# Minibinder swaps against the RsbRD N-terminal domain protein

The target was the bacterial RsbT co-antagonist protein RsbRD N-terminal domain-containing protein, possibly just one domain of it.

Target sequence: MKEIRAFIRDHRETVLFQWKKESMEMFPEQSRNVMQVKTDPFSNPIPHALGKGIEMLVGDLCEDEENNLEKGLANLGRLLGVQDMPPSQSLSFFFKLRPLVCKLASRKRSKSIFPDDELHELQLWVEQKMLRLFDQFMIHREKIYQMKGDEIKQRNYMLLRKSGQ

Starting 68-residue minibinder: PMSMRTVRRIIREARSGRLSDKGLREMREALAVALEEAEDDDEDDDLLIAALYGIQIATNVLAEREAR

Structure prediction before any mutation:
């Protein structure tokens, strides 16, 4: 993937911005409206966490030395696993990457067509990272279901208690 | 660092319907700070999940109010 990787490195900020922006499409519109209030990261925790996950994925594509793929996938899987969305919707942002890279290359006229071999390697990278993220998603989805079950038990116990709340 | 007991109490408050939009956003910010600090320190995964769940609950309540 030498040509695609070099292109992504040269246009890193644009790729990150576009992929973060398009990835927000996984959320319903009314949820998106309340997810971003200000530019402050702590006011926008879900977009901020998703953005960090995308930064980690681009770091893996670019072969950054200090990139921790395992931790990044766990953090991203945790974020997505607790959302109220199925895995097909939660992982759909991966499909945005190849079109946005190819569109950007076409606009810059530097490389409008990448070698077929490299496009296939990028697709394999996408598929492999989606599967690894799905494993993390399922780990955390199971834990959130256990936590929700515990809350139901706690709520029922509190309703039955003689001492007040 | 925020405890599991505190996060569970925050979740209960968010579901109560008694918090203003401002109160829900402030709660979400507090959880976001706790999440960021816990992720940096490789804290217990259950606490990280609870913080994200609280953020989700506050976001869902705000989204329902936005639908009016």
């Amino acid at each position: 993937m030498k040509e695609i990787r070099a292109f992504i490195r040269d246009h890193r900020e644009t790729v990150l911005f576009q992929w973060k922006k398009e990835s927000m499409e996984m959320f319903p519109e009314q949820s998106r409206n309340v997810m971003q209030v200000k530019t402050d990261p702590f006011s926008n925790p879900i977009p901020h966490a998703l953005g960090k996950g995308i930064e980690m994925l681009v770091g893996d594509l670019c072969e950054d030395e200090e990139n921790n793929l395992e931790k990044g996938l766990a953090n991203l899987g945790r974020l997505l696993g607790v959302q109220d969305m199925p895995p097909s919707q939660s992982l759909s942002f991966f499909f945005k990457l190849r079109p946005l890279v190819c569109k950007l290359a076409s606009r810059k006229r530097s490389k409008s067509i990448f070698p077929d071999d490299e496009l296939h390697e990028l697709q394999l990278w996408v598929e492999q990272k989606m599967l690894r993220l799905f494993d993390q998603f399922m780990i955390h989805r199971e834990k959130i279901y256990q936590m929700k079950g515990d809350e139901i038990k706690q709520r029922n116990y509190m309703l039955l208690r003689k001492s007040g709340q | 660092p925020m405890s599991m007991r505190t996060v569970r109490r925050i979740i209960r408050e968010a579901r109560s319907g008694r918090l203003s939009d401002k109160g829900l956003r402030e709660m979400r910010e507090a959880l976001a700070v706790a999440l960021e600090e816990a992720e940096d320190d490789d804290e217990d995964d259950d606490l990280l999940i609870a913080a994200l769940y609280g953020i989700q609950i506050a976001t869902n309540v705000l989204a329902e109010r936005e639908a009016r």

All structures and binding calls here were computed, not measured.

## Design 1: Q56->T

Note on Q56->T: it improved predicted affinity for the target. In binder helix 3, Q56 had rested against target Q83. Threonine kept that contact and added a hydrogen bond, suggesting that the shorter side chain placed its polar group better. This design became the parent.

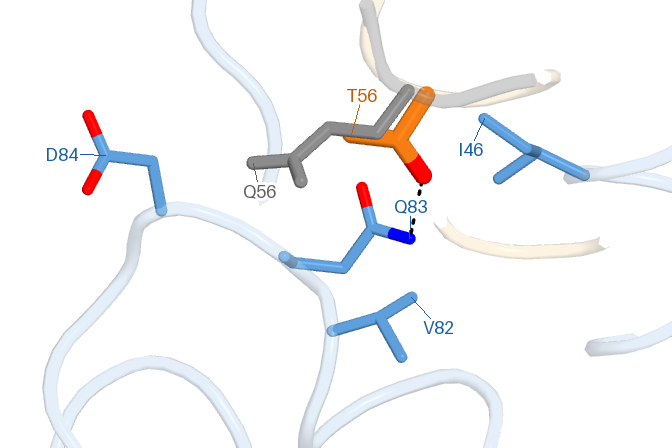
Q56->T, with the old side chain in gray, the new one in orange, and target I46, V82, Q83 and D84 in blue. Throughout, dashed lines are the polar contacts of just the one model drawn; the description keeps to bonds found in a majority of the models.

## Design 2: R8->W

When it came to R8->W, modelled binding got better. In binder helix 1, R8 had made no lasting target contact, whereas tryptophan lay against target I144, M147, K148 and E151. Its broad ring probably helped by covering nonpolar surface there. The salt bridge to target E151 also passed from binder R15 to R12, and binder M4 reached target M147. This design became the parent.

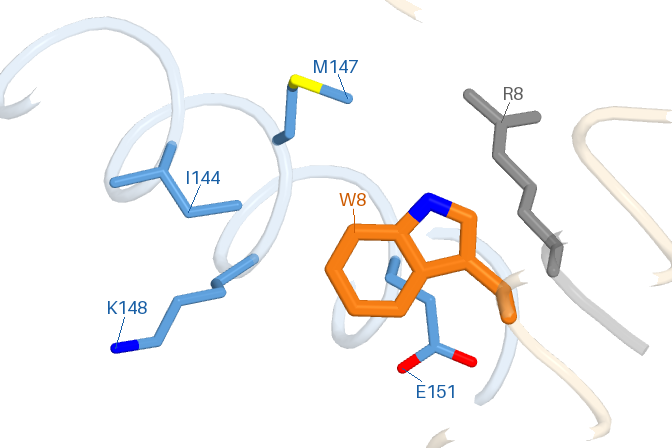
R8->W beside target I144, M147, K148 and E151.

## Design 3: I49->L

The computed binding call for I49->L was essentially no change. Both side chains reached from binder helix 3 to target R78, H140, K143 and I144, but leucine traded target M147 for V82. One hydrophobic contact apparently stood in for another. The parent was kept.

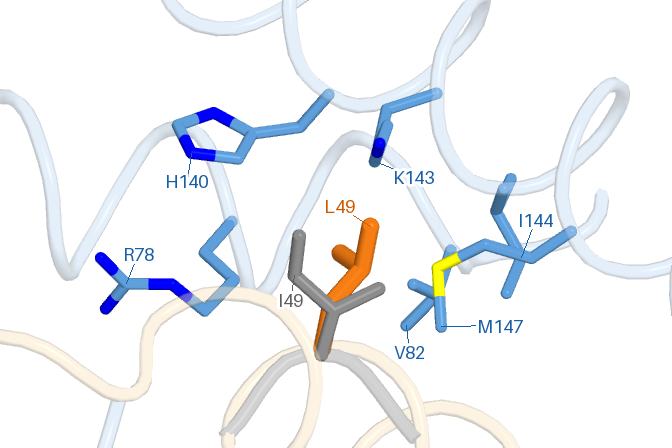
I49->L among target R78, V82, H140, K143, I144 and M147.

## Design 4: L48->Q

Predicted consequence of L48->Q: roughly preserved binding. Binder L48, in helix 3, had leaned on target R78, and glutamine added a hydrogen bond to that contact. The cost of taking polar groups out of water may have offset the bond. The swap was not carried forward.

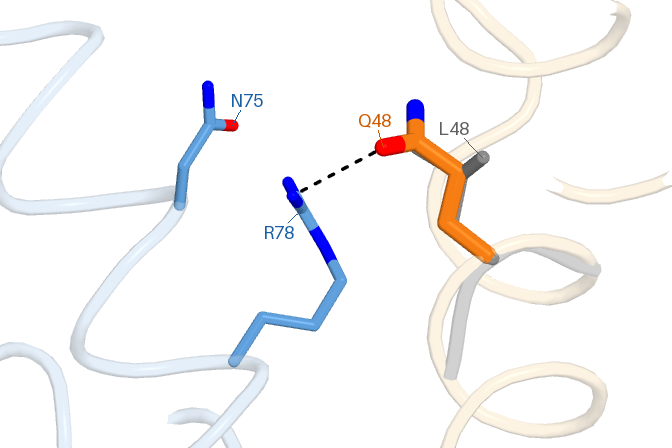
L48->Q near target N75 and R78.

## Design 5: A67->G

Note on A67->G: it left predicted affinity about as it was. Removing the methyl group near the end of binder helix 3 nearly erased a contact with target Q30, which therefore seemed to matter little. The parent stayed.

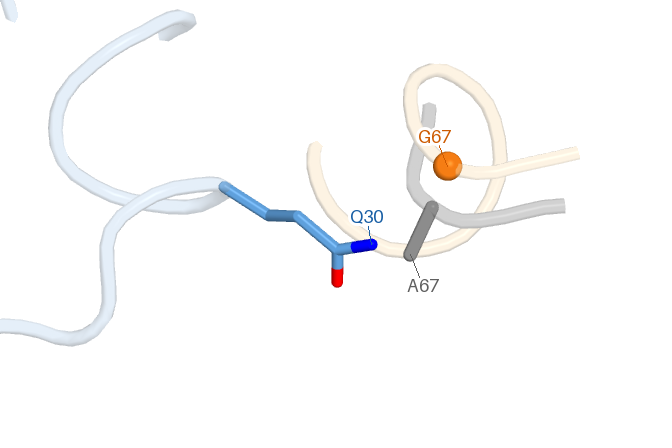
A67->G beside target Q30.

## Design 6: E39->L, T56->Y, A63->W

With E39->L, T56->Y and A63->W together, modelled binding got far worse. Binder L39, in helix 2, gave up a salt bridge to target K52 and only grazed target N75. In helix 3, binder Y56 replaced the hydrogen bond to target Q83 with bonds to target D84, and binder W63 touched target V34 as well as Q30. The large rings may have fitted poorly despite their added contacts, but no swap was tested alone. All were dropped.

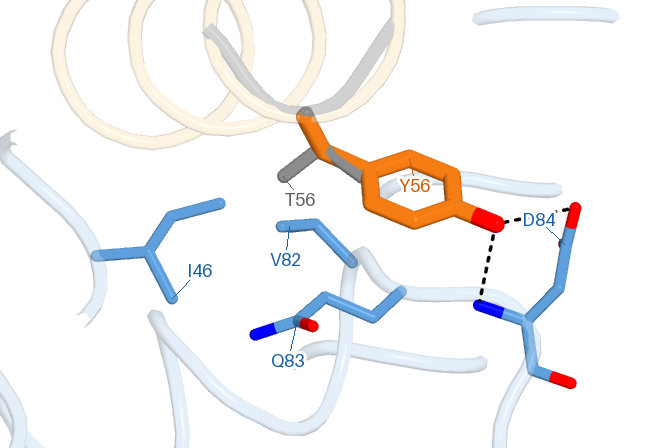
T56->Y with target I46, V82, Q83 and D84.

## Design 7: M4->L, D45->V, D46->E

The predicted call for M4->L, D45->V and D46->E was no real change. Binder L4, in helix 1, scarcely reached target M147. In helix 3, binder V45 lost a salt bridge to target R78 and a hydrogen bond to target H140, while the longer binder E46 formed a salt bridge with target K143. Gains and losses may have cancelled. The parent was retained.

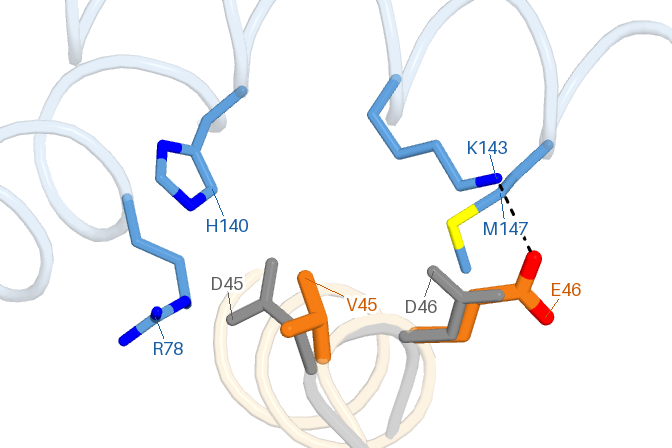
D46->E and D45->V near target R78, H140, K143 and M147.

## Design 8: E39->F, A50->N, I55->M

Computed consequence of E39->F, A50->N and I55->M: greatly weakened binding. Binder F39 lost the salt bridge to target K52 and only brushed target R78. In helix 3, binder N50 made fuller contact with target M147, and binder M55 kept isoleucine's partners, target P45 and I46. A polar amide beside methionine, or a more flexible chain at binder position 55, could have been costly, but the contacts singled out no cause. The swaps were discarded.

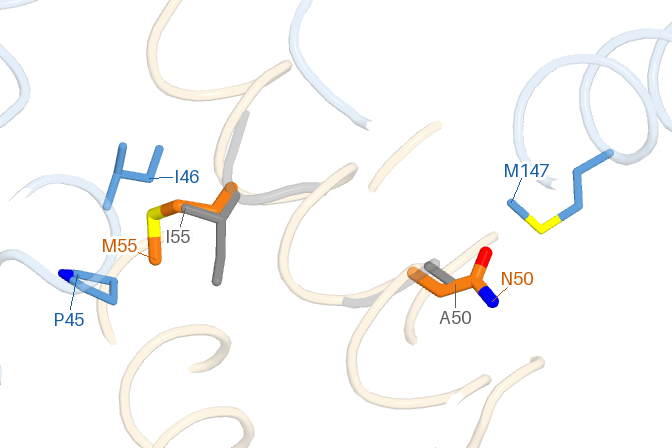
I55->M and A50->N with target P45, I46 and M147.

## Design 9: R28->E, A32->V, D45->T

Note on R28->E, A32->V and D45->T: they sharply weakened predicted affinity. In the parent, binder R28 and A32 in helix 2 had met target P45, with A32 also against target F42, and binder D45 had engaged target R78 and H140. The variant could not be placed reliably on the target, so its contacts were unknown. Charge reversal or crowding by valine were plausible causes, since design 7 had tolerated losing binder D45, albeit alongside other swaps. The parent stood.

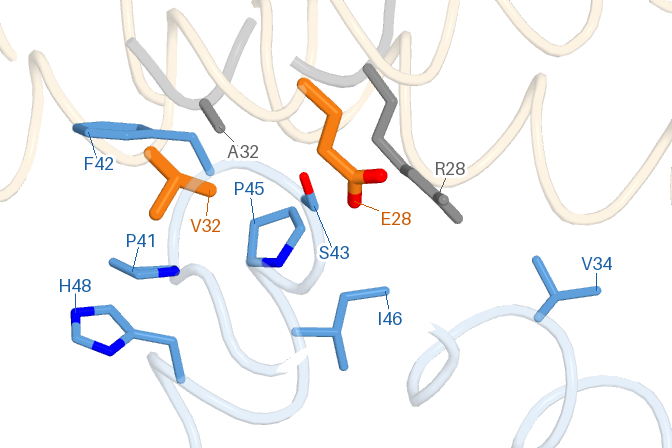
R28->E and A32->V laid onto the parent's pose, near target V34, F42, S43 and P45.

## Design 10: E39->R

As for E39->R, modelled binding stayed about where it was. The binder lost its salt bridge to target K52 and put a positive charge near target R78, at no evident cost. Losing that bridge was therefore unlikely to explain designs 6 and 8 by itself. The swap was not kept.

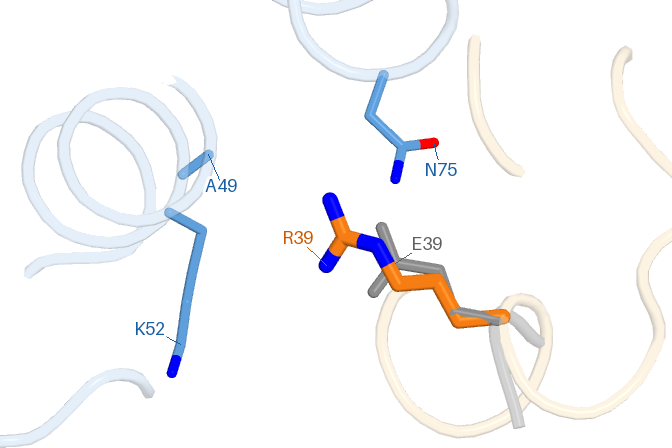
E39->R near target A49, K52 and N75.

## Design 11: W8->T, R28->Q, L52->A

The computed call for W8->T, R28->Q and L52->A was a loss. Binder T8 no longer reached the target patch around I144 and M147, and binder Q28 only skimmed target N44 and P45. Binder A52, in helix 3, kept target R78 but exchanged L79 for V82. Given design 2, removing the tryptophan likely contributed, though its share was not isolated. The parent was unchanged.

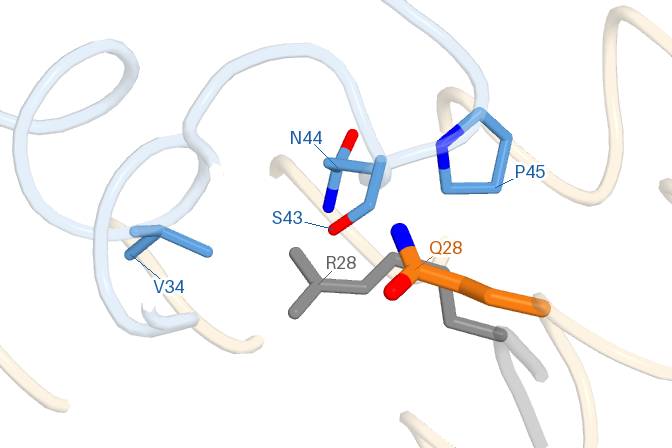
R28->Q with target V34, S43, N44 and P45.

## Design 12: E36->I

Expected consequence of E36->I: largely preserved binding. In binder helix 2, isoleucine stayed against target F42 but could not keep glutamate's salt bridge to target K52. Either the bridge was worth little or nonpolar contact made up for it. The swap was set aside.

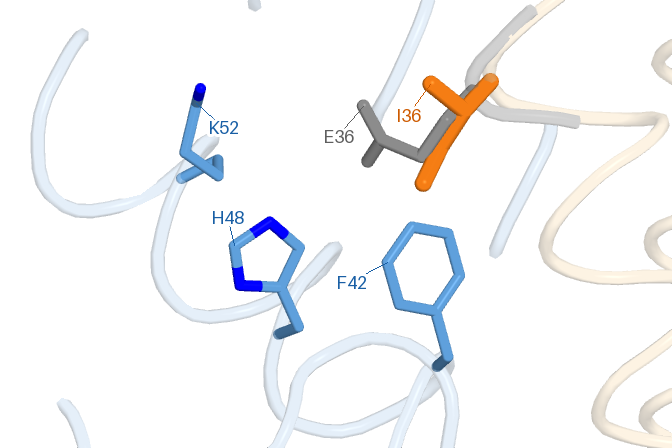
E36->I beside target F42, H48 and K52.

## Design 13: E36->Y, L48->Q, L52->T

Note on E36->Y, L48->Q and L52->T: they improved predicted affinity. Binder Y36 gave up the bridge to target K52, but lay against target P41, F42 and H48 and hydrogen-bonded to the P41 backbone. Binder Q48 and T52 both hydrogen-bonded to target R78, which the leucines had merely touched, and T52 also met target L79 and V82. Target R78 switched its salt bridge from binder D45 to E39.

L48->Q alone had been neutral, so the gain presumably came from the other swaps or the combination. Tyrosine and threonine each offered both nonpolar surface and a hydroxyl. This design became the parent.

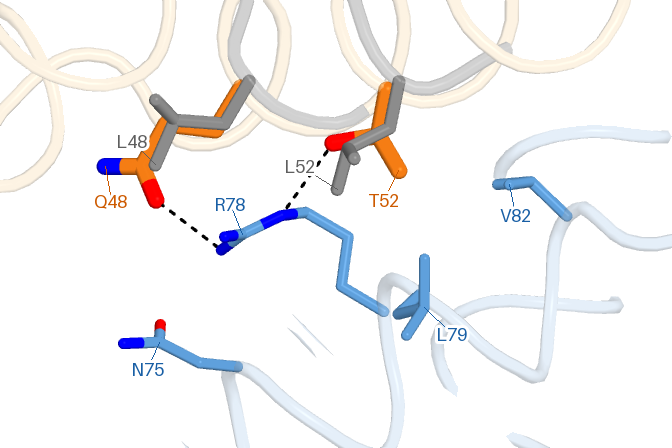
L52->T and L48->Q with target N75, R78, L79 and V82.

## Design 14: E29->D, L35->I, A63->T

When it came to E29->D, L35->I and A63->T, modelled binding got worse. In helix 2, the shorter binder D29 kept little of the contact with target F42, while binder I35, like leucine, hardly reached target R78. Binder T63 still met target Q30 and S31. Reduced cover of target F42 was one possible cause, and two new beta-branched residues, which suit helices less well, were another. None was kept.

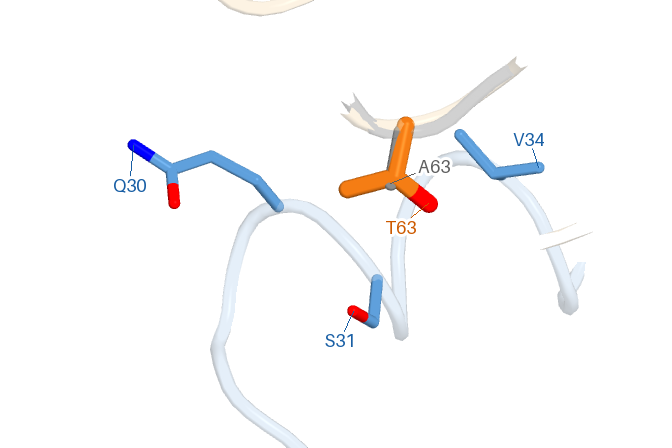
A63->T near target Q30, S31 and V34.

## Design 15: R12->N, Y53->A, L62->R

The predicted call for R12->N, Y53->A and L62->R was a loss. In helix 1, binder N12 made a hydrogen bond to target E151 in place of a salt bridge. In helix 3, binder A53 kept target V82 and I144 but lost K148, while binder R62 still touched target V34. The missing ring or charge pair may have mattered, but their effects were not separated. The parent remained.

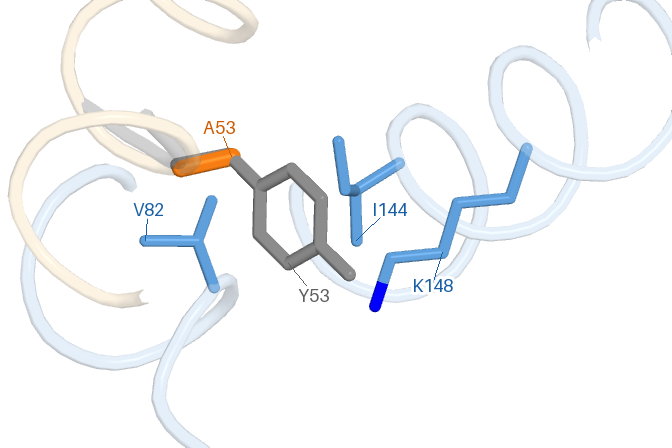
Y53->A beside target V82, I144 and K148.

## Design 16: E29->K

Modelled consequence of E29->K: essentially preserved binding. Lysine lay against target F42 as glutamate had. Taken with design 14, this suggested that reach mattered more than charge at binder position 29. The swap was not adopted.

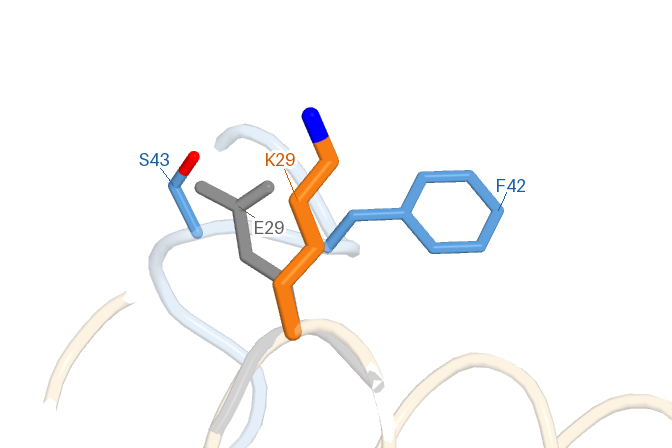
E29->K with target F42 and S43.

## Design 17: R25->E, Q48->D, A67->K

Note on R25->E, Q48->D and A67->K: they weakened predicted affinity. Binder E25, in helix 2, gained a salt bridge to target K38, and binder D48 turned the hydrogen bond with target R78 into a salt bridge. Binder K67 stayed against target Q30. These contacts did not explain the loss. The parent was kept.

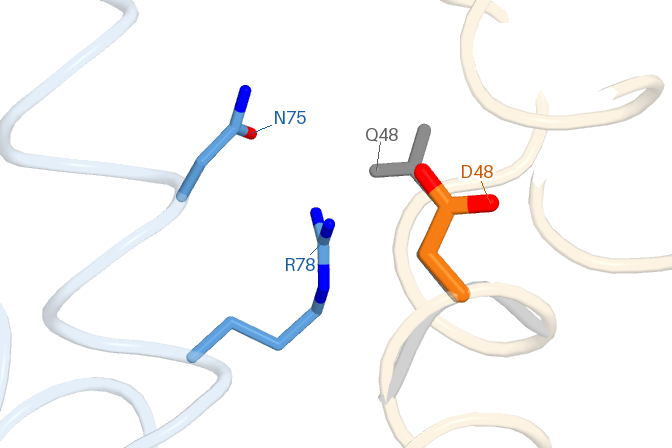
Q48->D near target N75 and R78.

## Q56->T, R8->W, E36->Y, L48->Q and L52->T together

Design 13 was the best overall, with far better predicted binding than the start and a confidently modelled interface.

Final sequence: PMSMRTVWRIIREARSGRLSDKGLREMREALAVALYEAEDDDEDDDLQIAATYGITIATNVLAEREAR

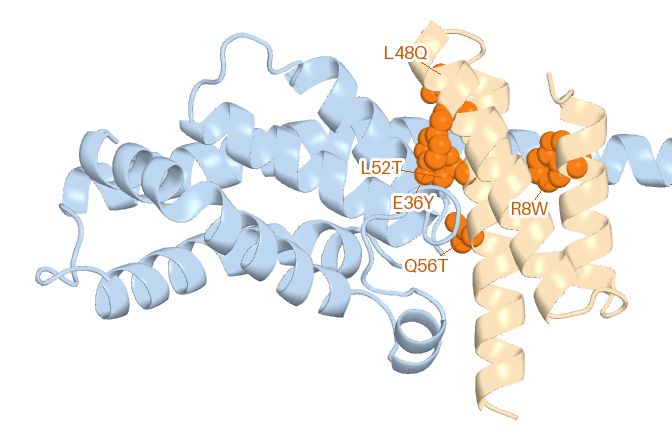
The final complex, with the target in pale blue, the binder in pale orange, and side chains that differ from the start as orange spheres.

The predictions favored a large aromatic at binder position 8, over target I144, M147 and K148. Binder I49 and Y53 covered the same region, with leucine also tolerated at 49, and binder R12 paired with target E151. Around target R78 and Q83, they favored small side chains able to both pack and hydrogen-bond: binder T56 on its own evidence, and T52 as part of a group with Q48 and Y36.

Along target P41 to H48, the best model used an aromatic at binder position 36, a long side chain of either charge at 29, and nonpolar binder A32, V33 and I55, with binder R28 bonded to the target backbone.

The predictions disfavored combinations that shrank binder W8 or Y53, put bulky rings at 56 and 63, joined R28->E with A32->V, or brought in F39, N50 and M55, although each warning came from grouped swaps. Salt bridges were a poor guide, as those to target K52 were dispensable and new ones ensured no gain. Overall, the predictions favored covering the target's nonpolar patches and adding hydrogen bonds from side chains that also fitted closely.